The target was a bacterial ClpX-type ZB domain-containing protein.

Target sequence: MQREGADLDNMQPEDFICDFSRRAWDGSFPMVEGHRGALISGDCLTVAFRFVVLEEQTSLEPGYTCTMCLEERKDRCWQSPAYEDALICLRCIRQGSTKLDKDPDWDWTKPKAENPAEPAS

Starting nanobody, numbered sequentially along the chain: QVQLVETGGGLVQPGGSLRLSCTASGFTLRHYYMNWVRQAPGKGLEWLSRINTFLGTTKYADSVKGRFTISRDNAKNTLYLQMNSLQPDDTAVYFCARGYGLDYDGLDALDSWGQGTQVTVSS

Predicted complex (target, then binder):
């Protein structure tokens, strides 16, 4: 999303805001672009990937609208815990993660399954 | 209904330039990724470029990088392709296409296509 009052013809770094965390961009972390100016930060994408891809969970039933692609979706999704209107579908999580994993400008990689033998404490 | 109409094709000499236009109707251009794709005679489809019409960010296939420029005018709901330093190998039908999902740097996520416009590069 864009900062309230941003000049879309002359965007500054802080005008780029993650839809899922509302963190303003400072140039130090990656963001993935969606449609209609939607943005997801790399750290939110990590959380979404773990929840939807690795843990095979979903935040909402089919029929929601994905913030990133603007499509009504039937696949699993991650809903921002802080911002209920921010939703990313499984397809966008996979596509966005693949793009960011390949990006040489950033040290972001797809999350791995955690060691299942870790003892509960 | 979603419609895309390409114009501006034609015959041009090697080294020449041409500007293609794609007028969109039935949807708001600035809400979607937009693409240019071409098909040379007897060949498959080749993805050339995409633009995030809202943010203005772009990507190009290596075959056209530095020679072609994708742009848009959101007020006119119109996509453009400026083609410079044209060579005979650029002879093709050129299509504009609307992207869906986030795999918009190729052919796999294109859901609406124009009819195409012929570009012929010949002496």
């Amino acid at each position: 999303m864009q900062r309230e009052g941003a000049d879309l013809d002359n965007m500054q770094p802080e005008d780029f805001i993650c839809d899922f965390s509302r963190r303003a961009w400072d140039g130090s972390f990656p963001m993935v672009e969606g449609h209609r100016g939607a943005l997801i930060s790399g750290d939110c994408l990590t959380v979404a990937f773990r929840f939807v891809v690795l843990e095979e969970q979903t935040s909402l039933e089919p029929g929601y609208t994905c913030t990133m692609c603007l499509e009504e979706r039937k696949d699993r999704c991650w809903q921002s815990p802080a911002y209920e209107d921010a939703l990313i579908c499984l397809r966008c999580i996979r596509q966005g993660s693949t793009k960011l994993d390949k990006d040489p400008d950033w040290d972001w990689t797809k999350p791995k399954a955690e060691n299942p033998a870790e003892p509960a404490s | 209904q979603v419609q895309l109409v390409e114009t501006g094709g034609g015959l041009v000499q090697p080294g020449g330039s041409l500007r293609l236009s794609c007028t969109a109707s039935g949807f708001t251009l600035r809400h979607y990724y937009m693409n240019w794709v071409r098909q040379a005679p007897g060949k498959g489809l080749e993805w050339l470029s995409r633009i995030n019409t809202f943010l203005g960010t772009t990507k190009y296939a290596d075959s056209v990088k530095g020679r072609f420029t994708i742009s848009r005018d959101n007020a006119k709901n119109t996509l453009y392709l400026q083609m410079n330093s044209l060579q005979p190998d650029d002879t093709a039908v050129y299509f504009c296409a609307r992207g869906y999902g986030l795999d918009y740097d190729g052919l796999d996520a294109l859901d609406s296509w124009g009819q195409g416009t012929q570009v012929t590069v010949s002496s």

All structures and binding outcomes described here came from computation, and none from experiment.

The predicted affinity of the L55G mutant, set against the starting design, came out far behind. In CDR2 of the binder, L55 had rested against target E33 and G37, whereas the mutant could not be placed reliably on the target. Glycine removes the side chain and loosens the backbone, and either effect could have been responsible. L55 was kept.

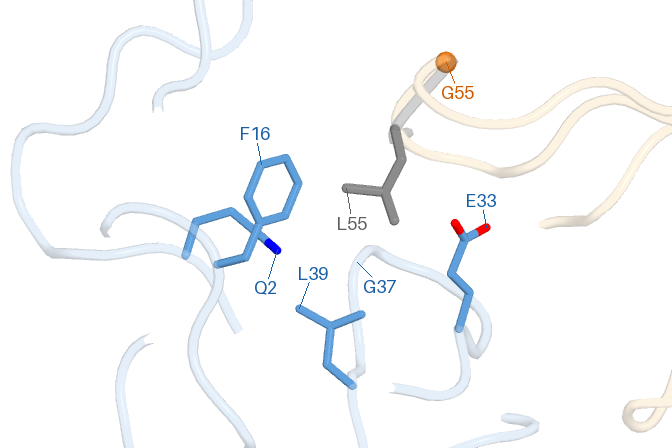
L55G overlaid on the earlier pose, with the old side chain in gray, the new residue in orange and target Q2, F16, E33, G37 and L39 in blue. Only one of the repeated predictions is pictured each time, with dashes for its possible hydrogen bonds; the text goes by what most predictions agree on, which may be fewer bonds.

For the mutant combining F54K, L55H and G101N, the prediction was that binding went sharply down. Binder F54 had lain against target Q2, L8, R36 and G37, next to L55, while the backbone of G101 in CDR3 had hydrogen-bonded to target H35 and E71. No dependable complex emerged. A lysine near target R36, a more polar CDR2 and crowding at binder position 101 were all plausible causes, but their effects could not be separated.

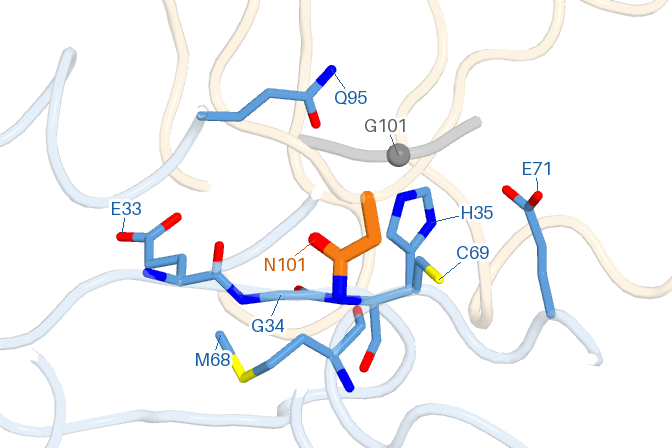
G101N overlaid on the earlier pose, near target H35, M68, E71 and Q95.

Modeling suggested that, upon F54Y, T57Y and G101W, the binder lost much of its affinity for the target. In CDR2, T57 had both touched and hydrogen-bonded to target E33. The mutant's binding mode was too uncertain to assign new contacts. Every edit added bulk, so the loops may no longer have fitted closely against the target, although no single edit could be blamed.

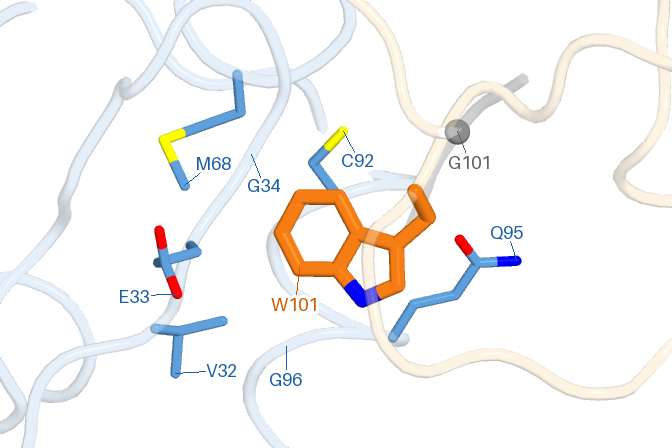
G101W among target V32, E33, G34, M68, C92, Q95 and G96.

Following H31Y, the complex was predicted to be about as stable as before. In CDR1, H31 had leaned on target R36 and shared a backbone-to-backbone hydrogen bond with it. The tyrosine still touched R36 and also reached target L70, with a backbone hydrogen bond now going to target H35. These exchanges apparently balanced out, and the edit was not carried forward.

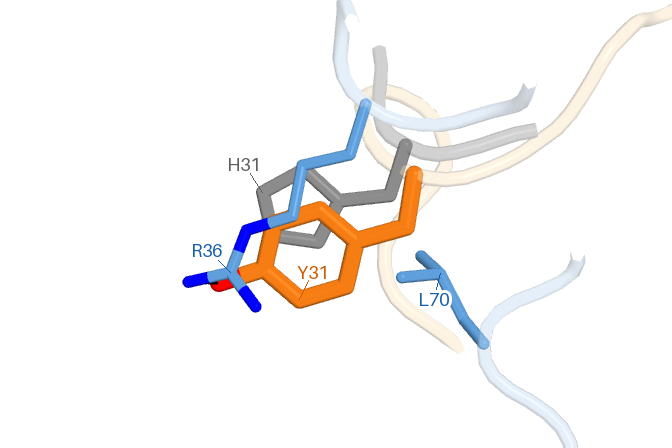
H31Y beside target R36 and L70.

What L102P produced in the model was much weaker binding. L102 in CDR3 had nestled against target M68, C92 and Q95 and made a backbone hydrogen bond to Q95. The mutant yielded no trustworthy pose. Proline lacks both the reach of leucine and a backbone NH, and it restricts loop shape, so it probably disturbed packing and backbone geometry together.

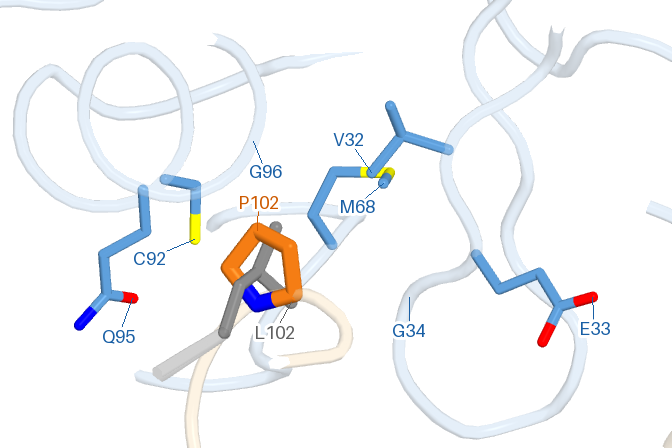
L102P with target M68, C92, Q95 and neighboring residues.

The computed affinity of the R30L mutant came out roughly even with that of the best design so far, which was still the starting sequence. Arginine and leucine at this CDR1 position each only grazed target R36, suggesting a peripheral site. Nearby contacts shifted, including loss of the hydrogen bond from binder N52 to target E33, with little net effect. R30 was retained.

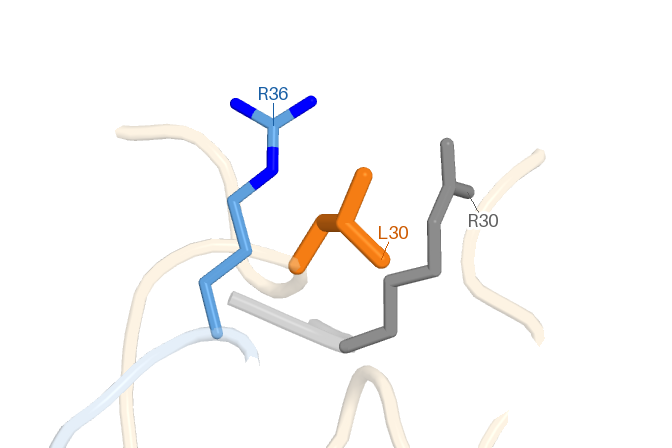
R30L next to target R36.

The computed call for Y104W was that binding went down. Both aromatic residues at this CDR3 position lay against target K99, and binder H31 even gained a hydrogen bond to target R36. The contacts therefore did not explain the decline, though the larger indole ring may have fitted less comfortably. Tyrosine stayed.

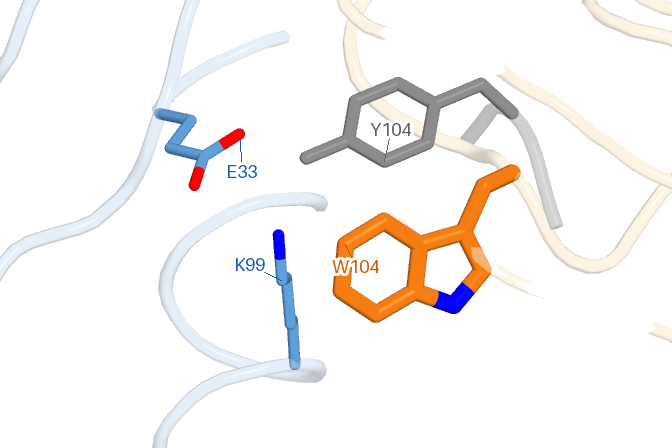
Y104W with target E33 and K99.

Modeling indicated that, with G99A, the binder gained affinity for the target. Like the glycine, the alanine at the base of CDR3 scarcely reached target H35, and the differences appeared elsewhere. Binder Y32 now touched target L70, binder D103 gained a hydrogen bond to target Q95, and binder Y104 met target E33. Meanwhile, binder N52 lost its hydrogen bonds to target E33 and G34, and binder Y33 lost contact with that same G34. The methyl group may have acted indirectly by restraining the loop. This mutant became the best design so far.

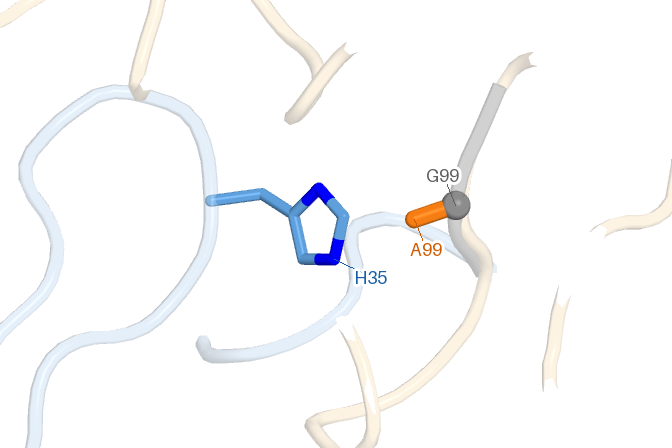
G99A near target H35.

Following Y32G, the modeled complex was far less stable than that of the G99A design. The CDR1 tyrosine had packed against target H35 and L70, whereas glycine only brushed H35. Hydrogen bonds from binder Y33, G101 and D103 to target H35, E71 and Q95, respectively, also disappeared. The ring thus seemed to support both CDR1 and CDR3, and it was kept.

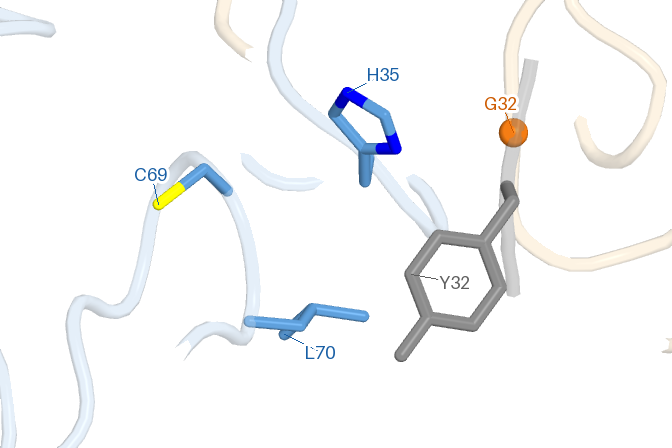
Y32G with target H35, C69 and L70.

What F54D produced was much weaker predicted binding. The phenylalanine had spanned target Q2, L8, R36 and G37, but the aspartate touched only R36 and formed no salt bridge despite its opposite charge. Binder H31 also lost its backbone hydrogen bond with target R36, and binder Y32 parted from target L70. A small, charged group was probably a poor substitute for a broad nonpolar ring on these target loops, and the edit was dropped.

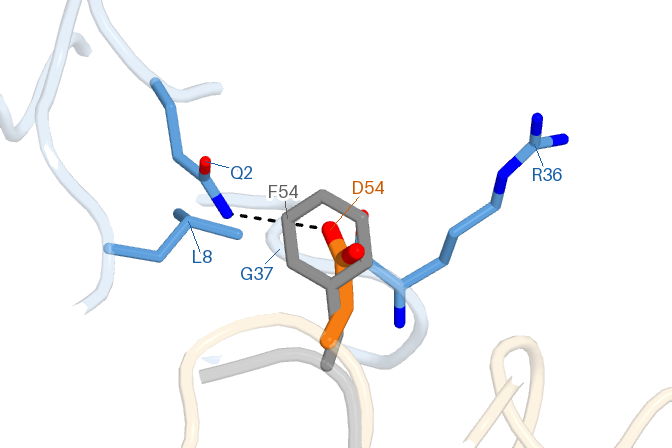
F54D facing target Q2, L8, R36 and G37.

The predicted affinity of the mutant carrying Y33A, Y100F and G101V fell far behind that of the best design so far. Binder Y33 had hydrogen-bonded to target E33 and packed against target H35, binder Y100 had rested on target R91, and the G101 backbone had bonded to target H35 and E71. No credible pose was obtained. As in the other mutants that replaced G101, a side chain there may have obstructed a close backbone approach. That position was never edited alone, however, and losing the Y33 ring could equally have mattered.

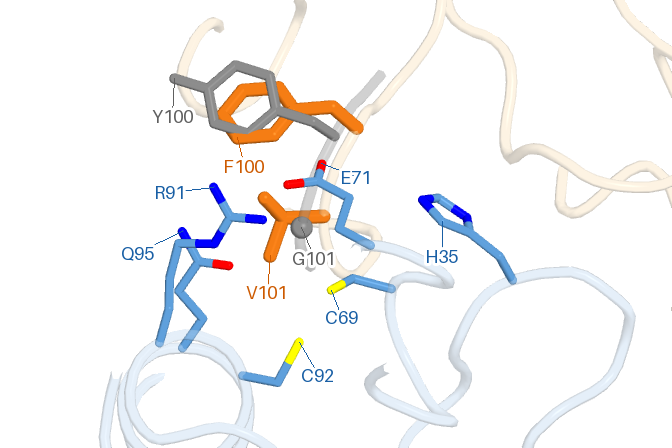
G101V and Y100F with target H35, C69, E71, R91, C92 and Q95.

For Y100G, the prediction was that binding went up. The CDR3 tyrosine had leaned against target R91, while glycine only skimmed target E71 and R91. Binder L55 also lost contact with target G37, and binder D111 came close to the like-charged target E71, so the contacts did not account for the gain. Glycine might have relieved strain in the loop. The edit was carried forward with G99A.

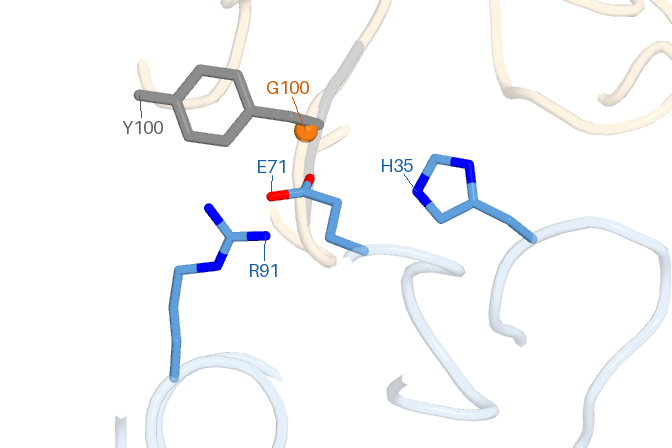
Y100G near target H35, E71 and R91.

Modeling suggested that, upon H31E, Y33F and L55F, the binder gained further affinity. Binder E31 preserved the packing and backbone hydrogen bond with target R36 and formed a salt bridge to it. Binder F33 gave up the tyrosine's hydrogen bond to target E33 but lay along target E33, G34 and H35. Binder L55 had by then touched only target Q2, whereas F55 reached a largely hydrophobic patch of target M11, F16, G37 and L39. Elsewhere, binder T57 and L102 gained hydrogen bonds to target E33 and K99, respectively, and binder F54 left target L8. Charge pairing and nonpolar burial both offered reasonable explanations, but no edit was isolated. All three entered the best design so far.

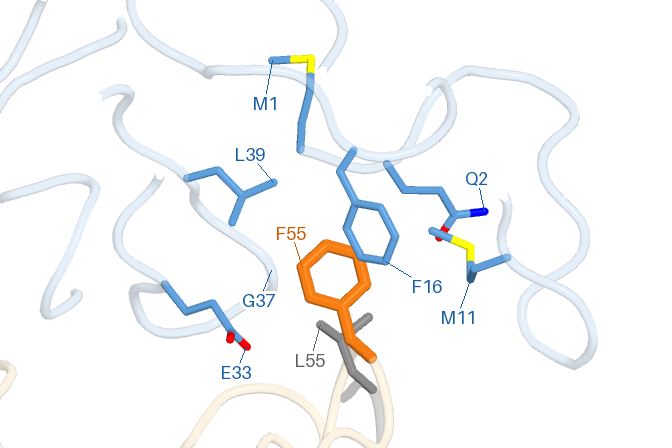
L55F with target M11, F16, G37, L39 and nearby residues.

Following E31S, F33I and L102I, the complex was predicted to be less stable. Binder S31 held the backbone hydrogen bond with target R36 but lost the salt bridge and packing. Binder I33 touched the same residues as phenylalanine had. Binder I102 added target C69 to its contacts but lost the backbone hydrogen bond to target K99. A new salt bridge between binder R50 and target E33 apparently did not compensate. The looser hold on target R36 may have contributed, as may either isoleucine, and none of the edits was kept.

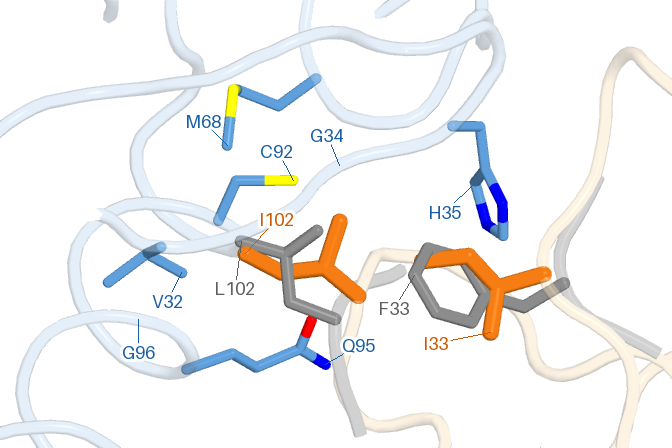
L102I and F33I with target G34, H35, M68, C92 and Q95.

What F33S produced was far weaker computed binding. The serine kept the backbone hydrogen bond to target H35 but none of the ring's packing along target E33, G34 and H35. Binder T57 and L102 lost their hydrogen bonds to target E33 and K99, although binder T53 and A99 made new contacts around target H35. A small polar residue presumably left this target strand poorly covered, and F33 remained.

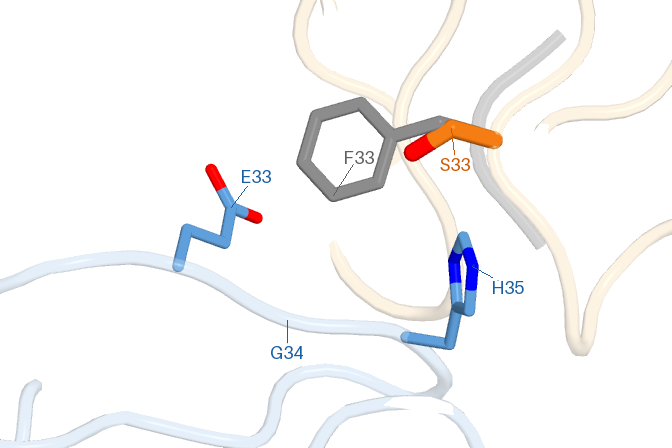
F33S against target E33, G34 and H35.

The predicted affinity of the F33L mutant, set against the best design so far, came out behind. Leucine maintained contact with target G34 and H35, including the backbone hydrogen bond, but no longer touched target E33, which formed a salt bridge with binder R50. The loss was milder than with serine, consistent with an aliphatic side chain replacing only part of the ring's surface. The edit was not adopted.

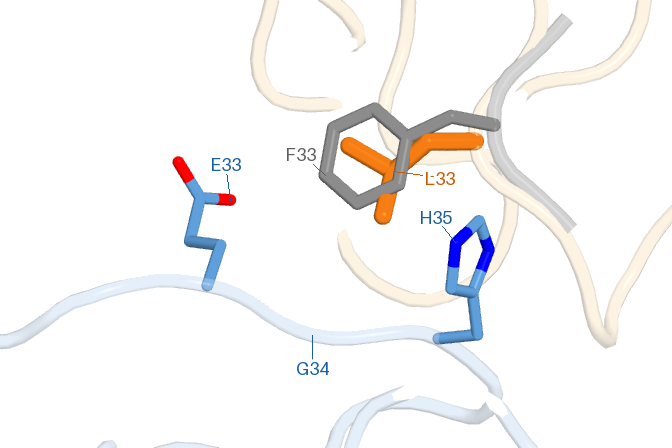
F33L against target E33, G34 and H35.

The best design overall carried H31E, Y33F, L55F, G99A and Y100G. It was predicted to bind far better than the starting nanobody, and its interface was modeled with confidence.

Final sequence: QVQLVETGGGLVQPGGSLRLSCTASGFTLREYFMNWVRQAPGKGLEWLSRINTFFGTTKYADSVKGRFTISRDNAKNTLYLQMNSLQPDDTAVYFCARAGGLDYDGLDALDSWGQGTQVTVSS

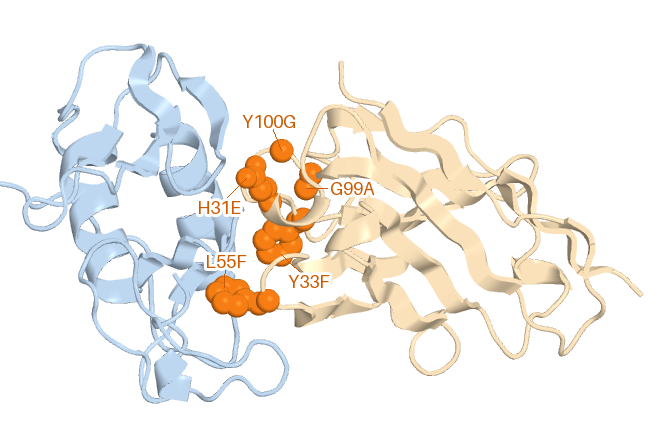
The whole final complex, with the target in pale blue, the binder in pale orange and side chains that differ from the start as orange spheres.

Taken together, the predictions favored a binder that surrounded the target segment from E33 to G37 with aromatic rings. Single edits supported Y32 against target H35 and L70, F33 along the target strand, and F54 over target R36 and G37. An acidic binder residue 31 opposite target R36 and a phenylalanine at 55 against target M11, F16 and L39 were favored as part of a combined change. The small polar binder residues N52 and T57 supplied hydrogen bonds to target E33.

In CDR3, the predictions favored alanine at 99 and glycine at 100, followed by G101 with its backbone bonded to target H35. Binder L102 provided hydrophobic contact with target M68 and C92, while binder D103, Y104 and D105 engaged the target helix at Q95 and K99, with D105 forming a salt bridge to the lysine. The models argued against glycine at binder positions 32 or 55, serine or leucine at 33, aspartate at 54, proline at 102 and tryptophan at 104. Replacing G101 also appeared risky, although that evidence came only from mutants with several edits.